The target is an ester cyclase from Actinomycetes.

Target sequence: MTGVHDDLQVFGATDDERRIVETLYRAIGGELDLLDEVLAPDWEDIPSVPGQPSGPEGLKPHIEDFHACFADARVVLHDVVAASGRVAVRGELTGTHRGEFLGVSPTGRPSSIRIHEFHQIENGRIVRSWHLEDLHGWVRLMRA

Starting nanobody, numbered sequentially along the chain: EVQLVESGGGLVQAGGSLRLSCVASGIDLLRFLLAWYRQPPGNERDWVATITPSSAYYADSVKGRFTVSRDNAKNTLYLQMNSLEPEDTATYYCWDWKRLIWGQGTLVTVSS

The two are predicted to dock like this:
Amino acid sequence: MTGVHDDLQVFGATDDERRIVETLYRAIGGELDLLDEVLAPDWEDIPSVPGQPSGPEGLKPHIEDFHACFADARVVLHDVVAASGRVAVRGELTGTHRGEFLGVSPTGRPSSIRIHEFHQIENGRIVRSWHLEDLHGWVRLMRA
Amino acid sequence: EVQLVESGGGLVQAGGSLRLSCVASGIDLLRFLLAWYRQPPGNERDWVATITPSSAYYADSVKGRFTVSRDNAKNTLYLQMNSLEPEDTATYYCWDWKRLIWGQGTLVTVSS
């Protein structure tokens, strides 16, 4: 029973800012071509893997790697808060754990990874993102 | 405790090849988020190569000559170094991007 308490909360975001951010998370959920619509060509991923190219092309393989480990992976947003071209989100990466991830062999269990992310939007595109994932919490949950 | 142990360094002539290994000791590993760095004598550490599950990235100075790979069954990261040049002389370190752990390094000396 989840429908009553799952509503997304939105504060201060314009319709365009909301659409851009929601489109980003649809792309992370598997519609990779959408990254080209919402990320700047020189988009910065902060932090990034050493040597990761800027822009959508740097992120696409990481999304593919994630989906190889998690069936039906998607992002569920809980908060979108915006001011002056900065958009913050609180959400979760959800999916079924089917591949080795962070040293944990596939469990077949549903899981989620909590995320907190900030995006800078300029000229209708995200130019940089700061991301934090509760990976330690995920490892602890999946080993319990 | 988790440790990264590099091996395979040594003295080699220019044009030669070496394969470096990085073995993690411990249960949690290293299978997805590993990189090689090198520190030339008297200089700072420079990034060399990164491996992810689907991708490998290389510094411009080593593209086409170096190949990073891994064997997940052995918890081992490899760096194949071909066409070595004296400028490749350095201590080579493996690095775990997620845990921020360095190995102790292995020295590679390339003689002319």
């Amino acid at each position: 029973m989840t429908g009553v308490h799952d509503d997304l909360q939105v504060f201060g975001a314009t319709d365009d800012e909301r659409r851009i951010v929601e489109t980003l998370y649809r792309a992370i959920g598997g519609e990779l071509d959408l990254l080209d619509e919402v990320l700047a060509p020189d988009w910065e991923d902060i932090p990034s893997v050493p040597g990761q190219p800027s822009g959508p092309e740097g992120l696409k393989p990481h999304i593919e790697d994630f989906h190889a480990c998690f069936a039906d992976a998607r992002v569920v947003l809980h908060d979108v808060v915006a001011a002056s071209g900065r958009v913050a989100v609180r959400g979760e990466l959800t999916g079924t754990h089917r591949g080795e991830f962070l040293g944990v062999s596939p469990t077949g269990r549903p899981s989620s990874i909590r995320i907190h992310e900030f995006h800078q939007i300029e000229n209708g595109r995200i130019v940089r993102s700061w991301h934090l994932e509760d990976l330690h919490g995920w490892v602890r949950l999946m080993r319990a | 405790e988790v440790q990264l142990v590099e091996s395979g360094g040594g003295l080699v002539q220019a044009g030669g090849s070496l394969r470096l290994s990085c073995v993690a000791s411990g249960i949690d590993l290293l299978r997805f988020l590993l990189a090689w760095y090198r520190q030339p004598p008297g200089n700072e550490r420079d990034w060399v190569a990164t491996i992810t599950p689907s991708s490998a990235y290389y510094a411009d100075s080593v593209k086409g000559r170096f190949t990073v790979s891994r064997d997940n069954a052995k918890n081992t990261l490899y760096l194949q170094m071909n066409s070595l040049e004296p400028e490749d002389t350095a201590t080579y370190y493996c690095w775990d991007w997620k845990r921020l752990i360095w190995g102790q390094g292995t020295l590679v000396t390339v003689s002319s």

All structures and binding effects here are predictions from modelled interfaces, not measurements.

## Candidate 1

Leu30Ala shortens a residue in the binder's CDR1 that has no stable contact with the target. The variant is predicted to associate less readily than the running best, here the starting design. Ala30 also lacks contacts, while binder Trp97 loses its packing against target Pro47 and Ser48, so the leucine may support the interface indirectly.

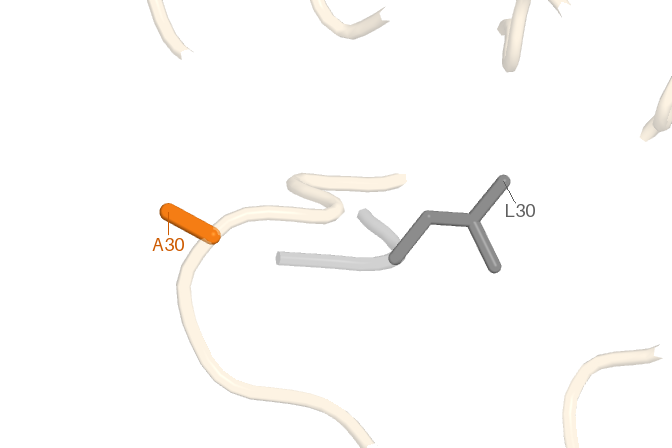
Leu30Ala, with no target residue close enough to draw; in close-ups, old side chains are gray, new ones orange and target residues blue. Each close-up shows one of several predicted models, with close polar atoms joined by dashes; only those that persist from model to model count as bonds in the text.

## Candidate 2

Asp28Met + Thr50Lys + Lys98Ser spans all three CDRs. Asp28 grazes target Arg143, Thr50 packs against target Val49 and hydrogen-bonds to the backbone of target Pro50, and Lys98 rests on target Leu135. Predicted binding is far looser than for the running best, and no reliable pose emerges. A long, charged lysine may not fit at position 50, but the edits cannot be separated.

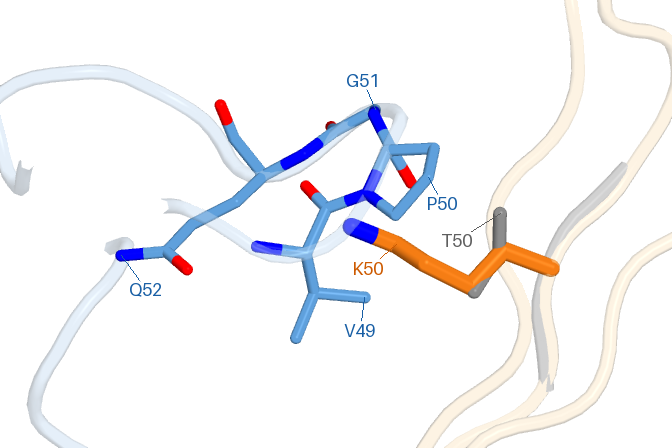
Thr50Lys overlaid on the earlier pose, beside target Val49 to Gln52.

## Candidate 3

Trp97Phe alters a CDR3 ring that lies along target Pro47 to Pro50 and hydrogen-bonds to the backbone of target Ser48. With this edit, the binder is expected to grip more tightly, and it becomes the running best. Phenylalanine keeps all four packing partners without the hydrogen bond, suggesting that this largely nonpolar loop is well served by a smaller hydrophobic group.

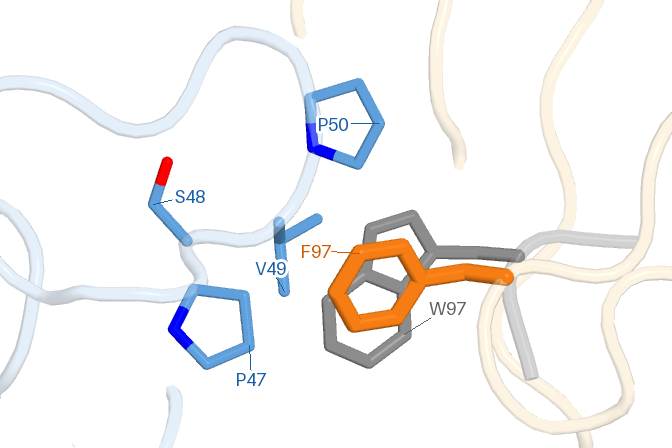
Trp97Phe against target Pro47 to Pro50.

## Candidate 4

Leu30Ala + Pro53Leu + Ser55Arg pairs the CDR1 truncation with CDR2 edits. Leu30 has no lasting contact, Pro53 packs against target Asp65, and Ser55 brushes target Pro61. The modelled complex forms less readily than that of the running best. Yet Leu53 keeps the Asp65 contact, and Arg55 packs against target Pro61 and forms a salt bridge with target Glu64. Ala30, unfavorable alone earlier, may outweigh these gains.

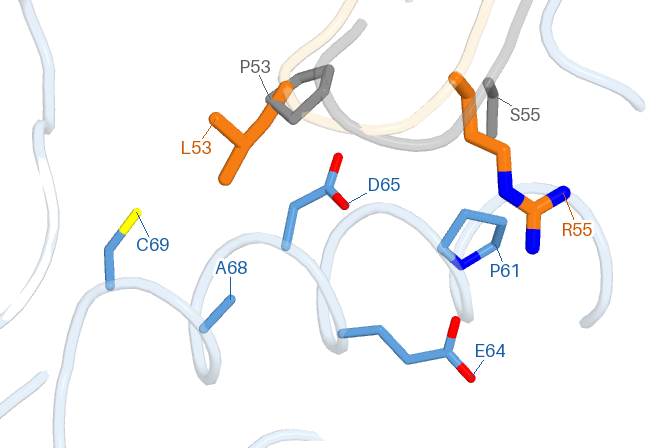
Pro53Leu + Ser55Arg near target Pro61, Glu64 and Asp65.

## Candidate 5

Pro53Lys places a positive charge where the binder's proline meets target Asp65 on a helix. The prediction is much looser binding than the running best, with no dependable pose. An opposite charge is evidently not enough; the site may suit a shorter, nonpolar side chain.

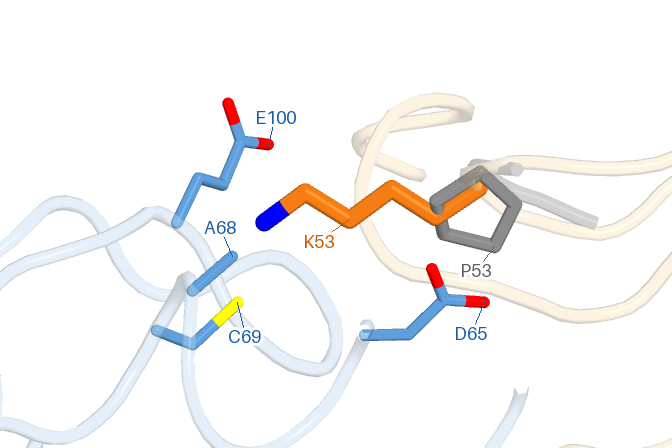
Pro53Lys overlaid on the earlier pose, near target Asp65, Ala68 and Cys69.

## Candidate 6

Arg31Gly + Ser55Phe + Arg99Tyr removes CDR1's packing and salt bridge with target Glu100, along with light contacts from Ser55 to target Pro61 and Arg99 to target Leu102. The binder is expected to hold more loosely than the running best. Gly31 and Phe55 find no stable partners, and Tyr99 only skims target Arg143. The pose shifts and binder Phe97 loses target Pro47 and Ser48, plausibly offsetting a new hydrogen bond from binder Thr52 to target Asp65.

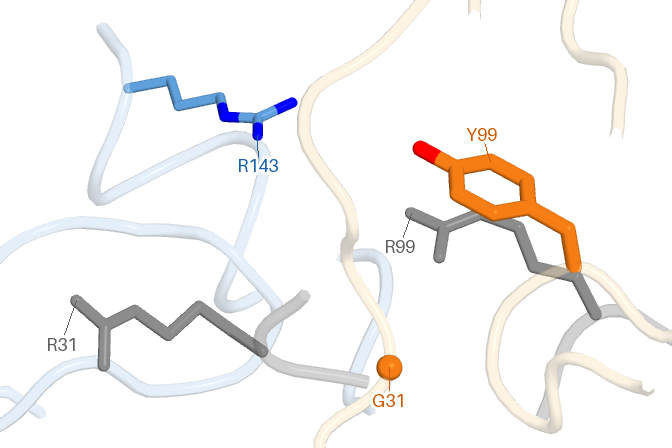
Arg31Gly + Arg99Tyr, with the old binder overlaid on the new pose and target Arg143 drawn.

## Candidate 7

Ser54Met replaces the CDR2 serine that hydrogen-bonds to target Asp65. The variant is predicted to associate far less readily than the running best, and cannot be placed with confidence. Methionine has no hydroxyl to offer the carboxylate, and its length may crowd the helix.

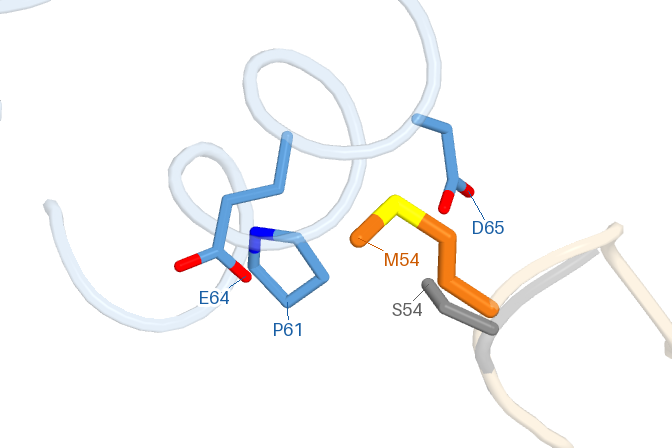
Ser54Met overlaid on the earlier pose, beside target Pro61, Glu64 and Asp65.

## Candidate 8

Thr50Phe + Pro53Asn + Ser54Tyr changes the residue bonded to the backbone of target Pro50 and both CDR2 residues touching target Asp65. Binding is computed to be much looser than for the running best, without a credible pose. Two large rings replace small hydroxyl side chains, and either could obstruct close approach.

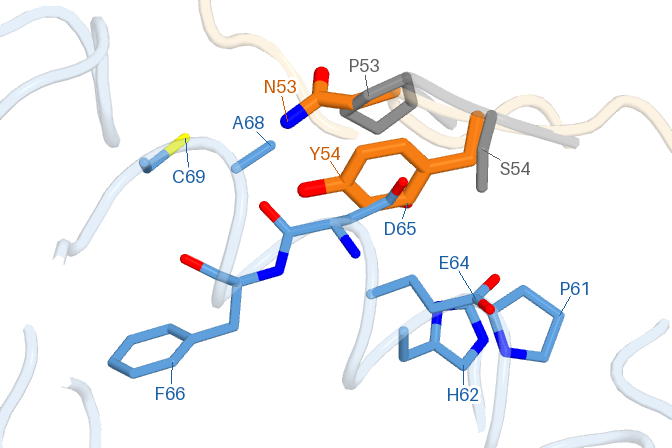
Ser54Tyr + Pro53Asn overlaid on the earlier pose, along target Pro61 to Cys69.

## Candidate 9

Thr50Tyr + Pro53Glu + Ser55Gly alters CDR2 residues that contact target Pro50, Asp65 and, faintly, Pro61, respectively. The expected grip is far weaker than that of the running best, and no pose is trustworthy. Bulk at position 50 and repulsion between Glu53 and target Asp65 are both possible causes.

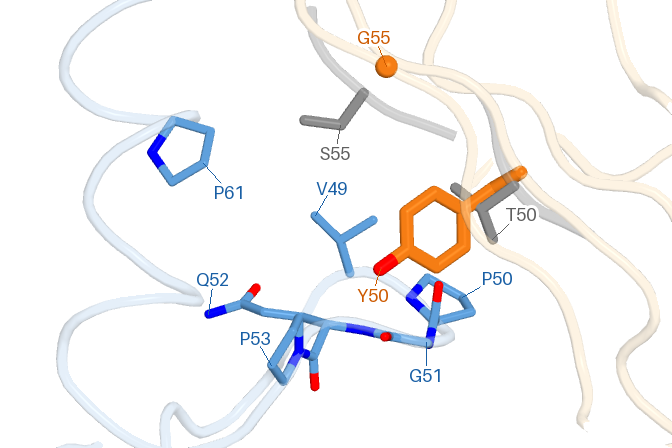
Thr50Tyr + Ser55Gly overlaid on the earlier pose, near target Val49 to Pro53 and Pro61.

## Candidate 10

Arg31Lys + Phe32Glu + Thr50Gln affects Arg31's salt bridge with target Glu100, Phe32's packing against target Leu102, and Thr50's hydrogen bond. Predicted association falls far below that of the running best, with no convincing pose. Glutamate is a poor partner for a leucine, although the longer residue at position 50 may suffice to explain the result.

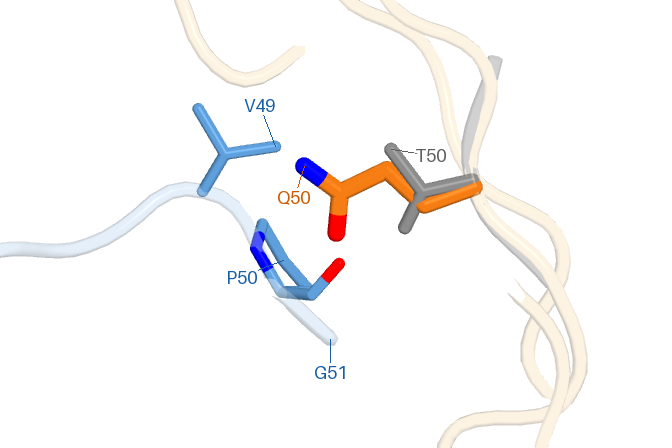
Thr50Gln overlaid on the earlier pose, beside target Val49, Pro50 and Gly51.

## Candidate 11

Arg99Lys preserves the charge of a CDR3 residue in marginal contact with target Leu102. The model indicates looser binding than the running best. Lys99 makes no persistent contact, binder Arg31 stops packing against target Glu100, and binder Phe97 loses target Val49. Arginine's broad guanidinium group may therefore matter beyond its charge.

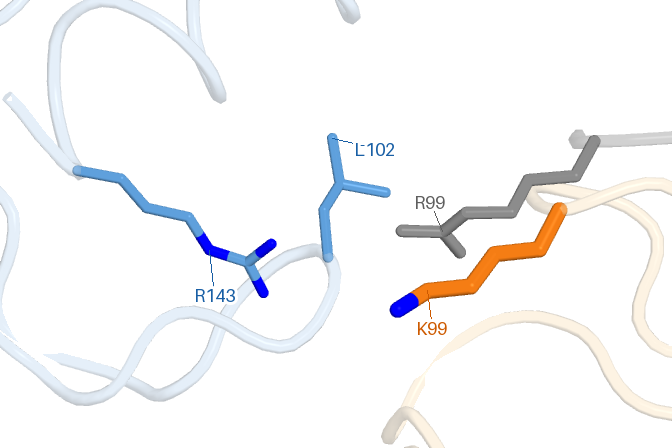
Arg99Lys near target Leu102 and Arg143.

## Candidate 12

Pro53Ala + Ser54Tyr + Phe97Tyr changes two contacts with target Asp65 and the ring lying along target Pro47 to Pro50. The binder is predicted to grip far more loosely than the running best, and its placement is uncertain. No edit is isolated, but enlarging Ser54 again accompanies loss of the pose.

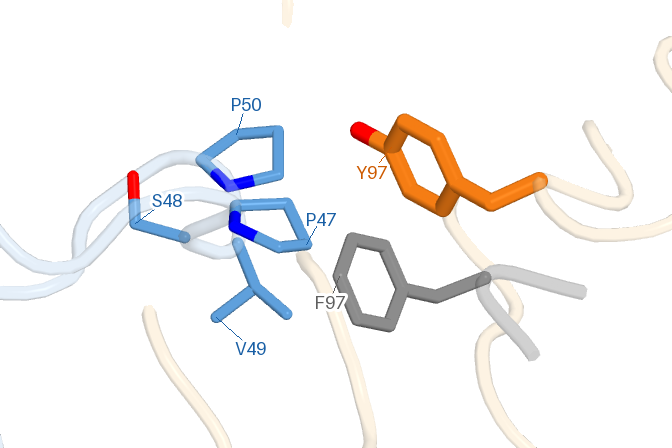
Phe97Tyr beside target Pro47 to Pro50.

## Candidate 13

Thr50Gln alone lengthens the CDR2 residue that hydrogen-bonds to the backbone of target Pro50. The variant is expected to associate much less readily than the running best. It adopts a different pose, with Gln50 against target Pro61 and the original bond gone. Since glutamine can also donate hydrogen bonds, threonine's compactness is probably what counts.

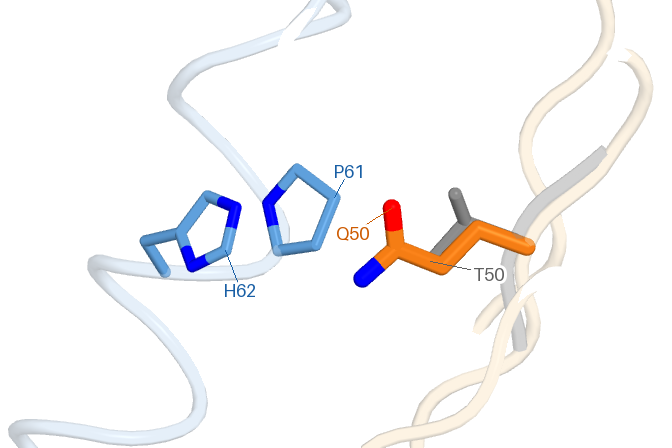
Thr50Gln near target Pro61 and His62, with the old binder overlaid on the new pose.

## Candidate 14

Phe32Ser + Leu33Tyr + Pro53Leu edits CDR1 and CDR2. Phe32 packs against target Leu102, Leu33 just reaches target Val49, and Pro53 meets target Asp65. Predicted binding is tighter, making this the running best. Tyr33 packs against target Val49 and His62 and hydrogen-bonds to target His62 and Asp65, while Leu53 retains the proline's contact. Ser32 has no stable partner, and binder Arg31 loses its salt bridge. The tyrosine, linking loop and helix, plausibly outweighs those losses, though it is not tested alone.

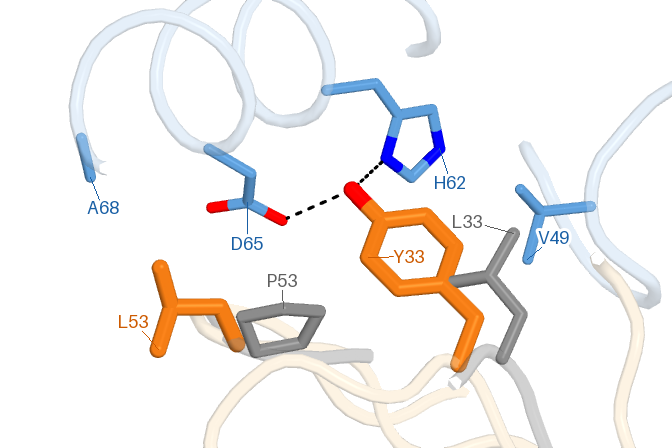
Leu33Tyr + Pro53Leu among target Val49, His62, Asp65 and Ala68.

## Candidate 15

Arg31Gly + Phe97Ile + Lys98Val shrinks three side chains. Arg31 now packs against target Glu100, Phe97 against target Pro47 to Pro50, and Lys98 against target Leu102. The binder is expected to grip more tightly, and all three edits are carried forward. Gly31 forms a backbone-to-backbone hydrogen bond with target Leu102, Val98 packs against that leucine, and Ile97 keeps only target Pro50. Smaller residues may let the backbones approach. Gly31 makes no such bond in candidate 6, so its value probably depends on its neighbors.

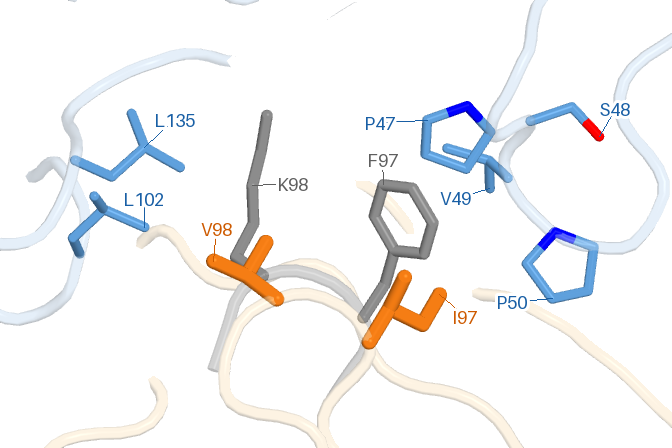
Phe97Ile + Lys98Val near target Pro47 to Pro50, Leu102 and Leu135.

## Candidate 16

Tyr33Ser + Tyr57Phe + Arg99Glu involves Tyr33's bonds to target His62 and Asp65, Tyr57's packing against target Val49 and Gly51 to Pro53, and the bond Arg99 now makes to the backbone of target Leu102. The variant is predicted to associate far less readily than the running best. Ser33 touches only target Val49, Phe57 loses target Gln52, Glu99 has no stable contact, and binder Gly31's backbone bond disappears. Losing hydrogen bonds at both the helix and the Leu102 loop is the likely cause.

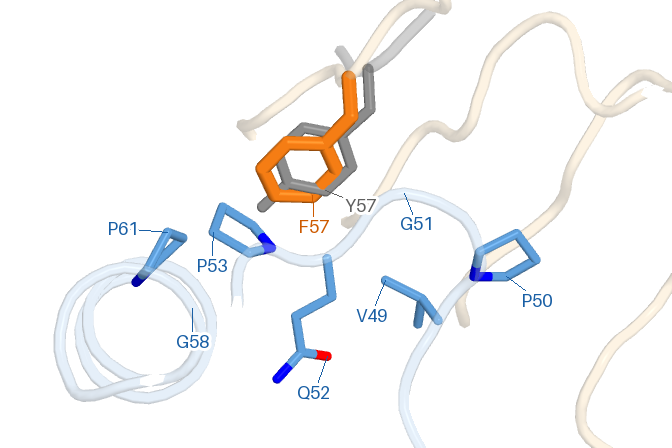
Tyr57Phe beside target Val49 to Pro53, Gly58 and Pro61.

## What the predictions favor

The overall best is candidate 15, which carries Arg31Gly + Phe32Ser + Leu33Tyr + Pro53Leu + Phe97Ile + Lys98Val, position 97 having begun as tryptophan. Its interface is confidently modelled, and its predicted binding is far stronger than that of the starting design.

Final sequence: EVQLVESGGGLVQAGGSLRLSCVASGIDLLGSYLAWYRQPPGNERDWVATITLSSAYYADSVKGRFTVSRDNAKNTLYLQMNSLEPEDTATYYCWDIVRLIWGQGTLVTVSS

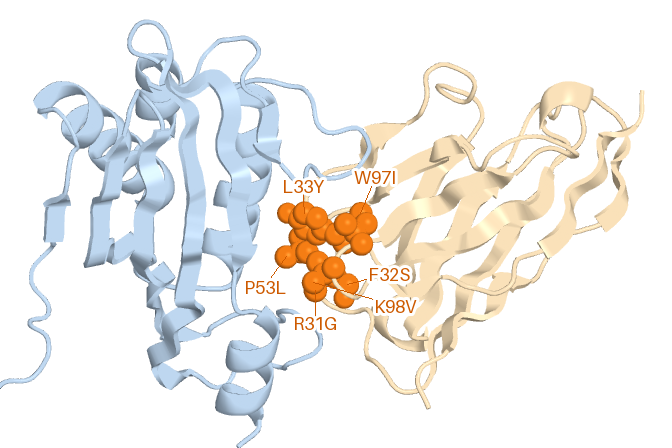
The final complex, with the target pale blue, the binder pale orange and side chains that differ from the start as orange spheres.

On the target's Val49 to Pro53 loop, the predictions favor packing from the binder's framework Trp47, Tyr57 and a moderately sized hydrophobic residue at 97, with a compact threonine at 50 bonding to the backbone. At the helix bearing target His62 and Asp65, they favor uncharged hydrogen-bonding groups, binder Tyr33 and Ser54, beside nonpolar leucine or proline at 53. Along target Glu100 to Gly103, they favor backbone bonds from binder Leu30 and Gly31, nonpolar packing from Val98, and arginine at 99. Binder Asp28 remains near the like-charged target Glu100, a possible liability.

The predictions disfavor larger side chains at binder positions 50 and 54, charge at 53, alanine at 30 and replacement of Arg99. Overall, close fit and well-placed hydrogen bonds appear to serve this target better than added salt bridges.